The starting design was a nanobody that sat against a largely helical face of a sulfide dehydrogenase from Pseudomonadota, using all three CDR loops and part of its framework.

Target sequence: MKKIYLFSYLILFFSNSLIAQADSVMKLGLEVYNNKAQCGVCHILQTAGSEGQIGPNLDQLKPQVGQIISAVTNGIGVMPAFEGILTVEEIEAVAYYVSKSTNK

Starting binder: DVQLVESGGGLVQAGGSLRLSCAASGFTSSDEHAYWGRQAPGKGREWVSDINLKTGNTYYASSVKGRFTISRDNAKNTLYLQMNNLKPEDTALYYCVKVHESSSGVRFVWGQGTQVTVSS

Modelled complex:
Amino acid sequence: MKKIYLFSYLILFFSNSLIAQADSVMKLGLEVYNNKAQCGVCHILQTAGSEGQIGPNLDQLKPQVGQIISAVTNGIGVMPAFEGILTVEEIEAVAYYVSKSTNK
Amino acid sequence: DVQLVESGGGLVQAGGSLRLSCAASGFTSSDEHAYWGRQAPGKGREWVSDINLKTGNTYYASSVKGRFTISRDNAKNTLYLQMNNLKPEDTALYYCVKVHESSSGVRFVWGQGTQVTVSS
């Protein structure tokens, strides 16, 4: 009884760890999008609830991960560069988040 | 362990062609995202081309569209970048990147790059 119960807890914990690991990259990407970089001031992205009109609608553009990394790192036009402001890990997380949210 | 190794760079005259290769090891068939980037001396990293490995869709920066072609050989686990009508402004270190999705999480894996030099 107790032994089977403990084993079930370990299995659930392990499964939650795997889900939490994948979810943490998406969570960091959203945190960067909304808070650290405030991408929604300029962009529409339905999953993030942003309605910015200065830049392209990301749901329509459907940008790819390499495209996003370059734009965020270097800036493009009125979009500021985030190199030196965001870490490489944060740039990768927001690129993954935006790409996954817009390319289905 | 996962690894990317680029090759095929070199010195070429303007108007010439090169084909770059990116050999991947340790990746799974479920990987979806791969791209080529480049970095010229004293400049930031620039996106060149993406391929979605699940759909086969390809995407290009406006500066290379019509001249460069990204492709793959799944049997060899290799990405290619065919570069035609090369210009001096194409001079850069070219690198490939793949997104590795595993039970440990999501990881962007970078190759070390291969130098392309286009003389006028």
């Amino acid at each position: 009884m107790k032994k089977i119960y403990l084993f079930s807890y370990l299995i659930l914990f392990f499964s939650n760890s795997l889900i939490a690991q994948a979810d943490s990259v998406m969570k960091l990407g959203l945190e960067v999008y909304n808070n650290k970089a405030q991408c929604g001031v300029c962009h529409i992205l339905q999953t993030a609830g942003s309605e910015g009109q200065i830049g392209p609608n990301l749901d329509q553009l459907k940008p790819q991960v390499g495209q996003i990394i370059s734009a965020v790192t270097n800036g493009i036009g009125v979009m500021p560069a985030f190199e030196g402001i965001l870490t490489v890990e944060e740039i990768e997380a927001v690129a993954y988040y935006v790409s996954k949210s817009t390319n289905k | 362990d996962v690894q990317l190794v680029e090759s095929g760079g070199g010195l070429v005259q303007a108007g010439g062609s090169l084909r770059l290769s990116c050999a991947a090891s340790g990746f799974t068939s479920s990987d979806e995202h791969a791209y080529w980037g480049r970095q010229a001396p004293g400049k930031g990293r620039e996106w060149v081309s993406d391929i979605n490995l699940k759909t086969g869709n390809t995407y290009y920066a406006s500066s290379v569209k019509g001249r460069f072609t990204i492709s793959r050989d799944n049997a060899k686990n290799t990405l290619y970048l065919q570069m035609n009508n090369l210009k001096p402004e194409d001079t850069a270190l070219y690198y490939c990147v793949k997104v590795h999705e595993s039970s440990s999480g999501v990881r962007f894996v970078w190759g070390q790059g291969t130098q392309v030099t286009v003389s006028s």

Residues are numbered sequentially along each chain, not by an antibody scheme. The binder's H33, Y35 and F108 gathered around target V65, its D50 hydrogen-bonded to the nearby target backbone, and its E32 and E101 formed salt bridges with target K100. All structures and binding effects here were inferred by computation, not observed. Each variant was made from the best design so far, called the template, and compared with it.

S104Y replaced a CDR3 serine that grazed target Q21. The variant's predicted grip neither tightened nor loosened, and the template stayed. The tyrosine only brushed target Q21 and A22, probably too peripheral a position to bury its ring.

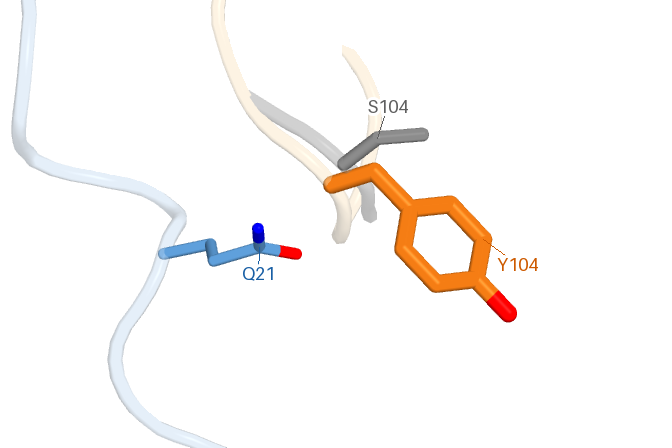
S104Y beside target Q21, with the old binder laid onto the new pose, the old side chain gray, the new orange and target residues blue. Here and below, any dashes link polar atoms that lie close in one sampled model; the text follows the consensus of the predictions, so the two can differ.

Y35D+D50H altered a CDR1 tyrosine lying on target V65, G66 and I69, and the CDR2 aspartate that touched target Q64 and bonded to the backbone of G66 and Q67. The pair was flagged as probably looser than the template and dropped. H50 hydrogen-bonded to target Q64, but D35 scarcely reached the surface. New packing by binder V99 and W110 apparently could not replace the lost ring and backbone bonds.

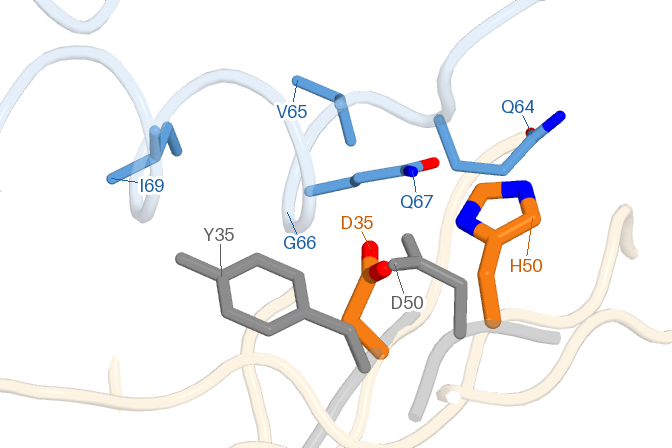
Y35D+D50H with target Q64, V65, G66, Q67 and I69.

D50V changed that backbone-bonding aspartate alone. Following this substitution, the binder was predicted to bind far more weakly, so D50 stayed. No reliable pose emerged, but valine's side chain cannot accept hydrogen bonds and plausibly left the target's backbone amides unsatisfied.

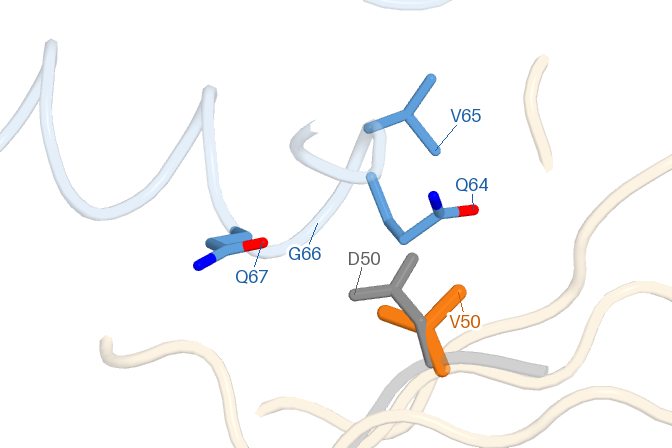
D50V laid onto the earlier pose, near target Q64 to Q67.

H33F replaced a CDR1 histidine that rested on target V65. The computed outcome for engagement was an improvement, and the variant became the template. F33 kept that contact and also reached target Y96, S99 and K100. The larger, less polar ring probably filled this site better, outweighing a new approach of binder K54 to the like-charged target K100.

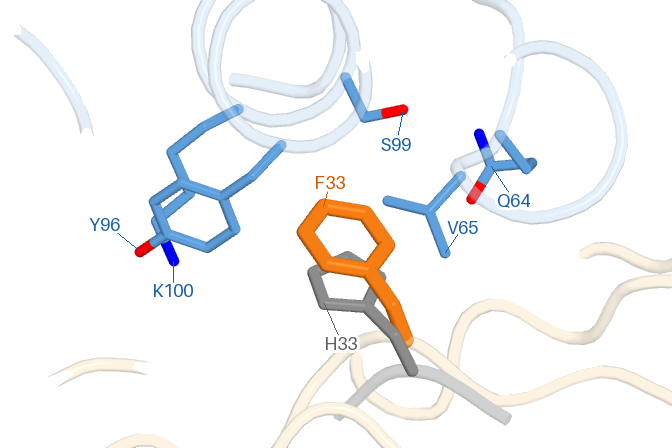
H33F among target V65, Y96, S99 and K100.

S103E+S104Y changed two CDR3 serines that skimmed target Q21, the first also skimming L18. The modelled grip was about the same, and neither was kept. E103 grazed target L18 and Y104 grazed Q21, again suggesting that this part of the loop contributed little.

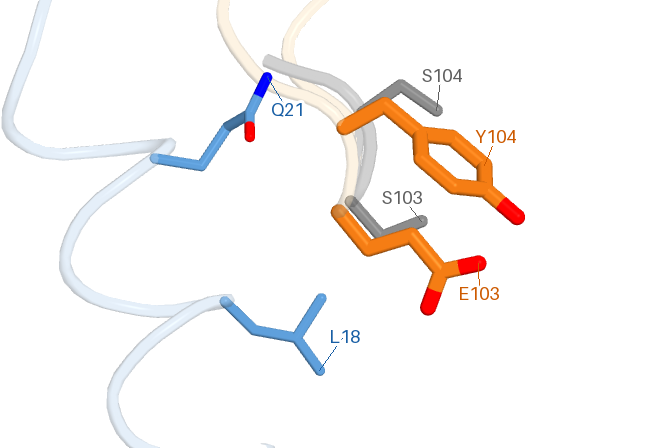
S103E+S104Y near target L18 and Q21.

Y35F+N52Y removed the hydroxyl from the ring on target V65, G66 and I69, and replaced a CDR2 asparagine hydrogen-bonded to target Q64. Predicted to be tighter, this variant became the template. F35 preserved the packing, while Y52 lay against target N103 and bonded to its backbone. Either that added reach or a more hydrophobic ring at 35 could explain the gain.

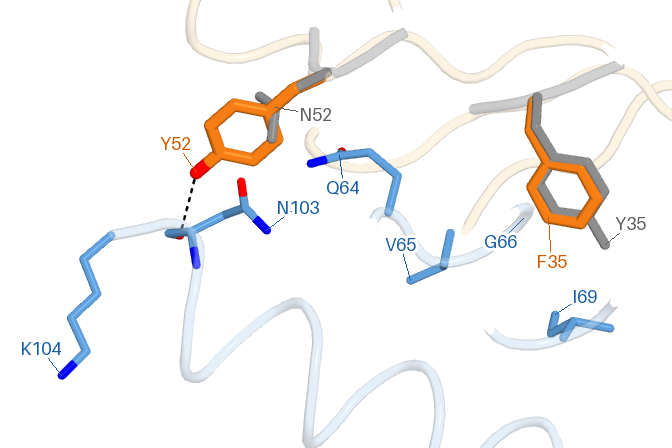
Y35F+N52Y with target Q64, V65, G66, I69 and N103.

E32T+Y52D exchanged the CDR1 glutamate paired with target K100 and the tyrosine on target N103. With both changes, the binder was expected to bind far more weakly and was set aside. Neither new residue held a steady contact. Both were probably too short, although their separate costs remained unknown.

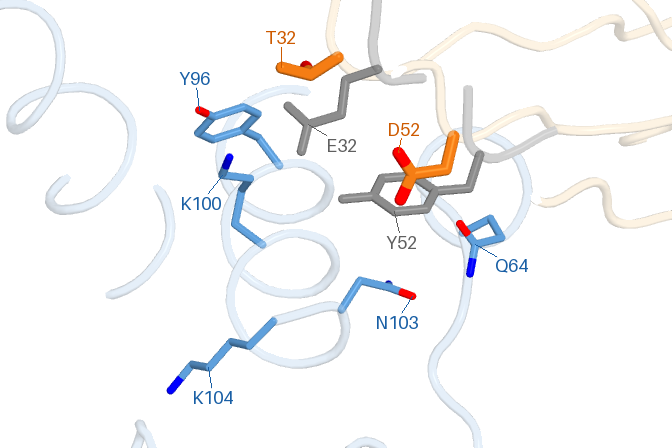
E32T+Y52D near target Q64, K100 and N103.

F35S+Y52L replaced the ring on target V65, G66 and I69 along with the ring on target N103. The predicted outcome was a large loss, and the template stood. The binder could not be placed with confidence. Serine may have left the hydrophobic patch uncovered, and leucine lacked tyrosine's hydrogen-bonding hydroxyl.

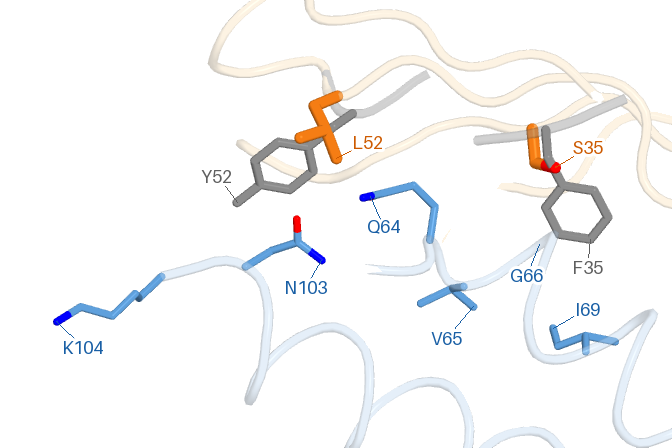
F35S+Y52L with target V65, G66, I69 and N103.

F33Y+F35P altered both CDR1 rings at target V65, the first of which also touched Y96, S99 and K100. The computed grip loosened sharply, and the pair was discarded. No dependable pose remained. Proline may have distorted the binder's strand, or the added hydroxyl may have been costly to bury.

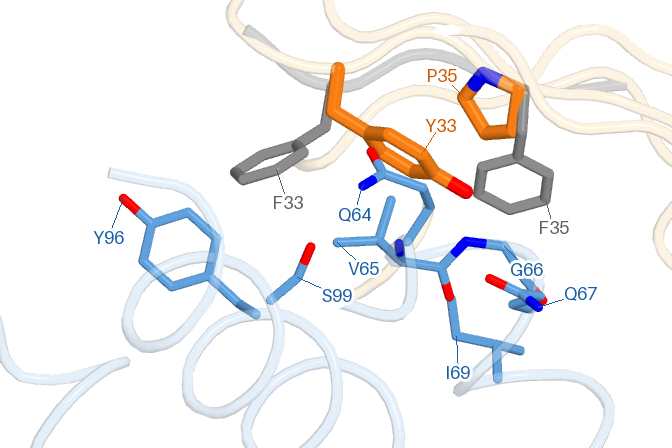
F33Y+F35P laid onto the earlier pose, with target V65, I69, Y96 and S99.

F33H returned histidine to the position spanning target V65, Y96, S99 and K100. It was flagged as probably looser, so F33 remained. H33 touched only target V65, and binder Y52 lost its hold on target N103, suggesting that phenylalanine also helped seat the neighbouring loop.

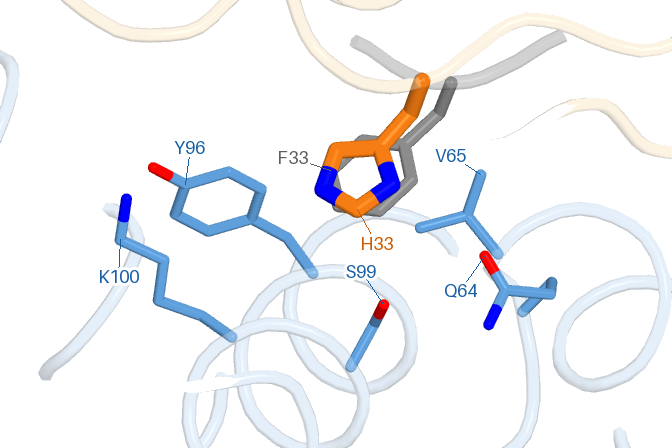
F33H among target V65, Y96, S99 and K100.

G105S added a side chain to a CDR3 glycine with no lasting target contact. Afterwards the binder was predicted to bind about as strongly as before, and the template was unchanged. The serine merely brushed target Q21, presumably too lightly to matter.

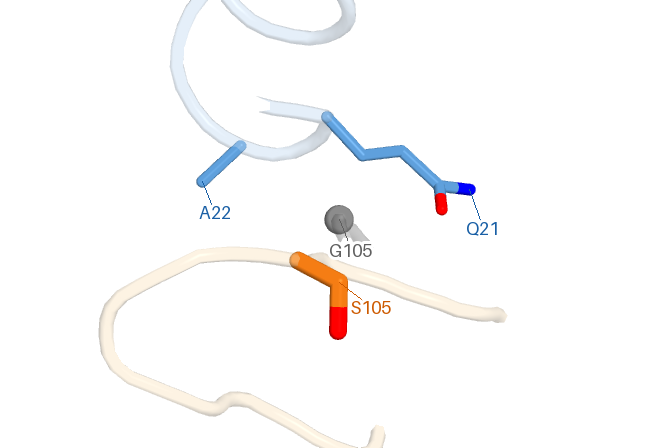
G105S near target Q21 and A22.

Y59H+E101W changed a CDR2 tyrosine on target Q64 and the CDR3 glutamate that hydrogen-bonded to target Y96 and paired with K100. The modelled outcome was a large loss of engagement, and neither was retained. The complex had no trustworthy arrangement. Trading a charge partner for a bulky indole was a plausible cause, though H59 may have contributed.

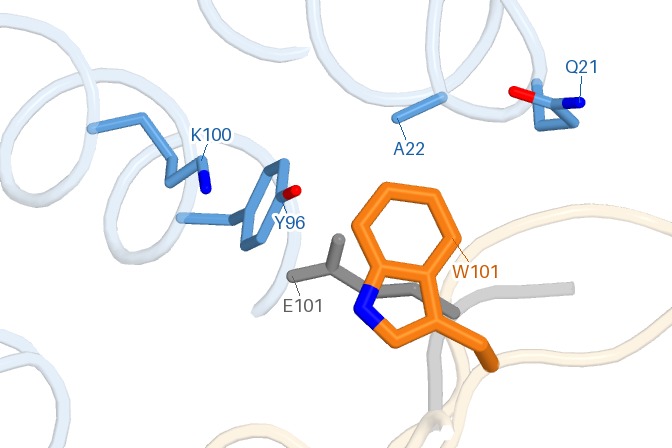
E101W with target Q21, A22, Y96 and K100.

F33L+Y52D replaced the ring spanning target V65, Y96, S99 and K100, and the tyrosine on target N103. The predicted grip loosened, and the variant was dropped. L33 reached only target V65, and D52 found no stable partner. Hydrophobicity alone seemed insufficient to reproduce phenylalanine's contacts, though either substitution could have caused the decline.

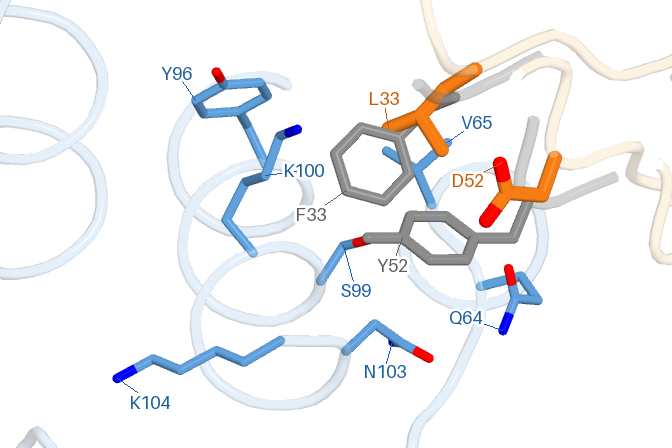
F33L+Y52D with target V65, Y96, S99, K100 and N103.

E101W+F108M altered the glutamate at target Y96 and K100, and a CDR3 ring lying against target V65, I69, E92 and Y96. The pair was flagged as probably much looser and left behind. No convincing pose was found, perhaps because the salt bridge and the broad ring at 108 disappeared together.

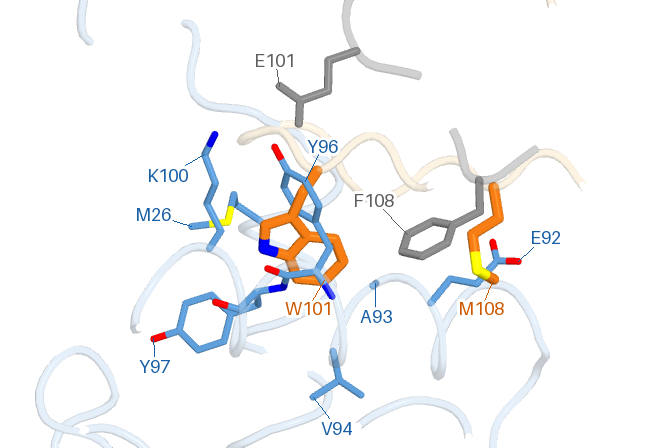
E101W+F108M laid onto the earlier pose, near target E92, Y96 and K100.

E101I+F108Q made the same two partners of target Y96 hydrophobic and polar, respectively. Following this exchange, computed binding was far weaker, and the template stayed. The pose was again uncertain. Isoleucine could not pair with a lysine, and glutamine probably suited the nonpolar patch poorly.

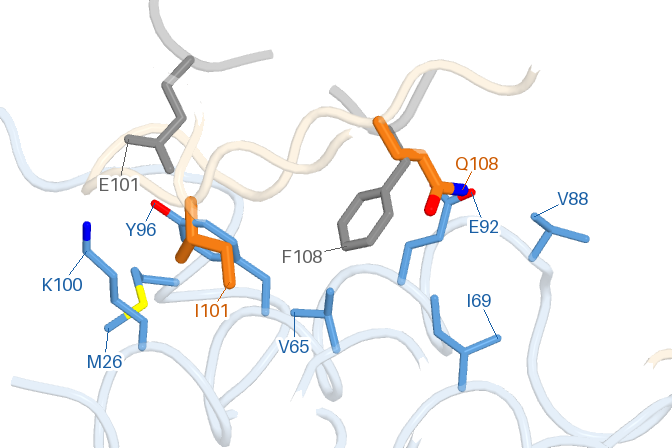
E101I+F108Q laid onto the earlier pose, with target V65, I69, Y96 and K100.

Y59L+G105S changed the tyrosine on target Q64 and the glycine that had no steady partner. The predicted outcome for engagement was an improvement, making this the template. L59 packed against target P63 and Q64, while S105 made no lasting contact. Binder F33 gained target Q64 and N103 but lost Y96, binder Y52 traded its hydrogen bond to target N103 for a backbone bond with Q64, and binder E32 lost its salt bridge. Since G105S alone had been neutral, the leucine probably drove the gain, perhaps by letting the binder settle differently.

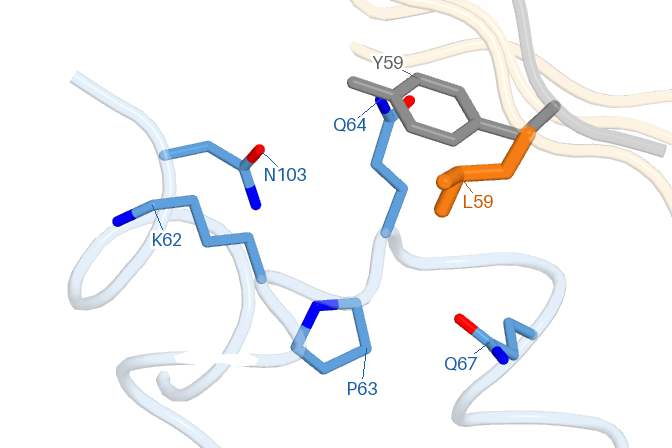
Y59L beside target K62, P63, Q64 and Q67.

F35P+T58V replaced the ring on target V65, G66 and I69, and a CDR2 threonine that grazed target Q64. The modelled grip loosened greatly, and both were rejected. No reliable placement emerged. Proline was the likelier cause, since it removed a central ring and a backbone amide, but it was never tested alone.

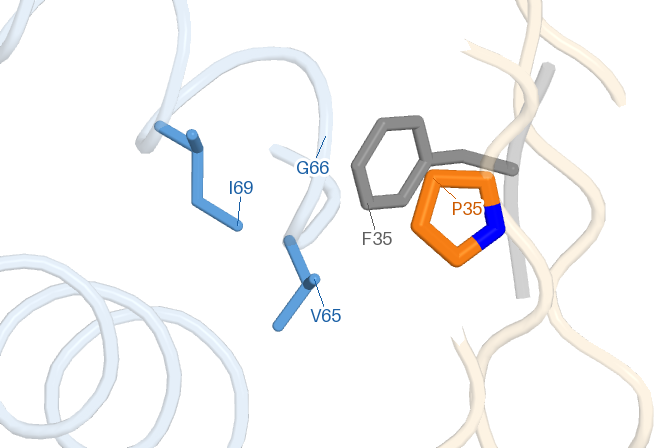
F35P with target V65, G66 and I69.

The best design carried H33F+Y35F+N52Y+Y59L+G105S. It was predicted to bind far better than the start, with a confidently modelled interface.

Final binder: DVQLVESGGGLVQAGGSLRLSCAASGFTSSDEFAFWGRQAPGKGREWVSDIYLKTGNTLYASSVKGRFTISRDNAKNTLYLQMNNLKPEDTALYYCVKVHESSSSVRFVWGQGTQVTVSS

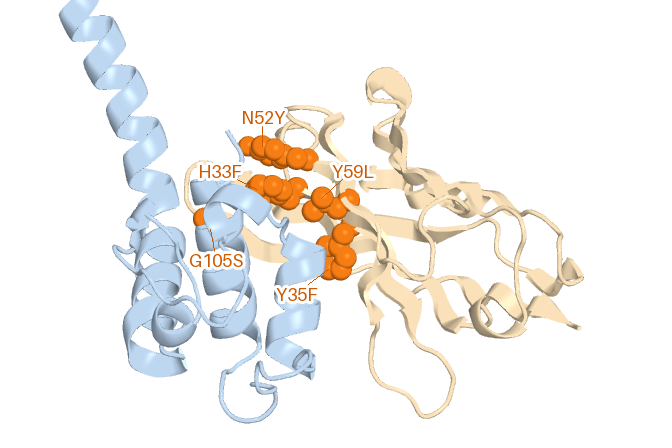
The final complex, with the target pale blue, the binder pale orange and side chains that differ from the start as orange spheres.

The predictions favored a cluster of phenylalanines at binder positions 33, 35 and 108, covering the target's hydrophobic patch around V65 and I69. The evidence was cleanest at 33, where phenylalanine surpassed histidine in both directions of exchange. Beside this cluster they favored binder D50, bonded to the target backbone at G66 and Q67, and E101, facing target Y96 and K100, although E101 and F108 were changed only in double substitutions. Binder Y52 and L59, each introduced in a pair, extended the contact to target N103 and P63. Framework residues R45, W47 and W110 also touched the target but were never varied.

The changes to avoid, by these predictions, were removing the carboxylate at binder position 50 or 101 and giving up the ring at 33, 35, 52 or 108, since every variant that did so fared worse. The substitutions tried at 103 to 105 appeared tolerated but showed no benefit of their own.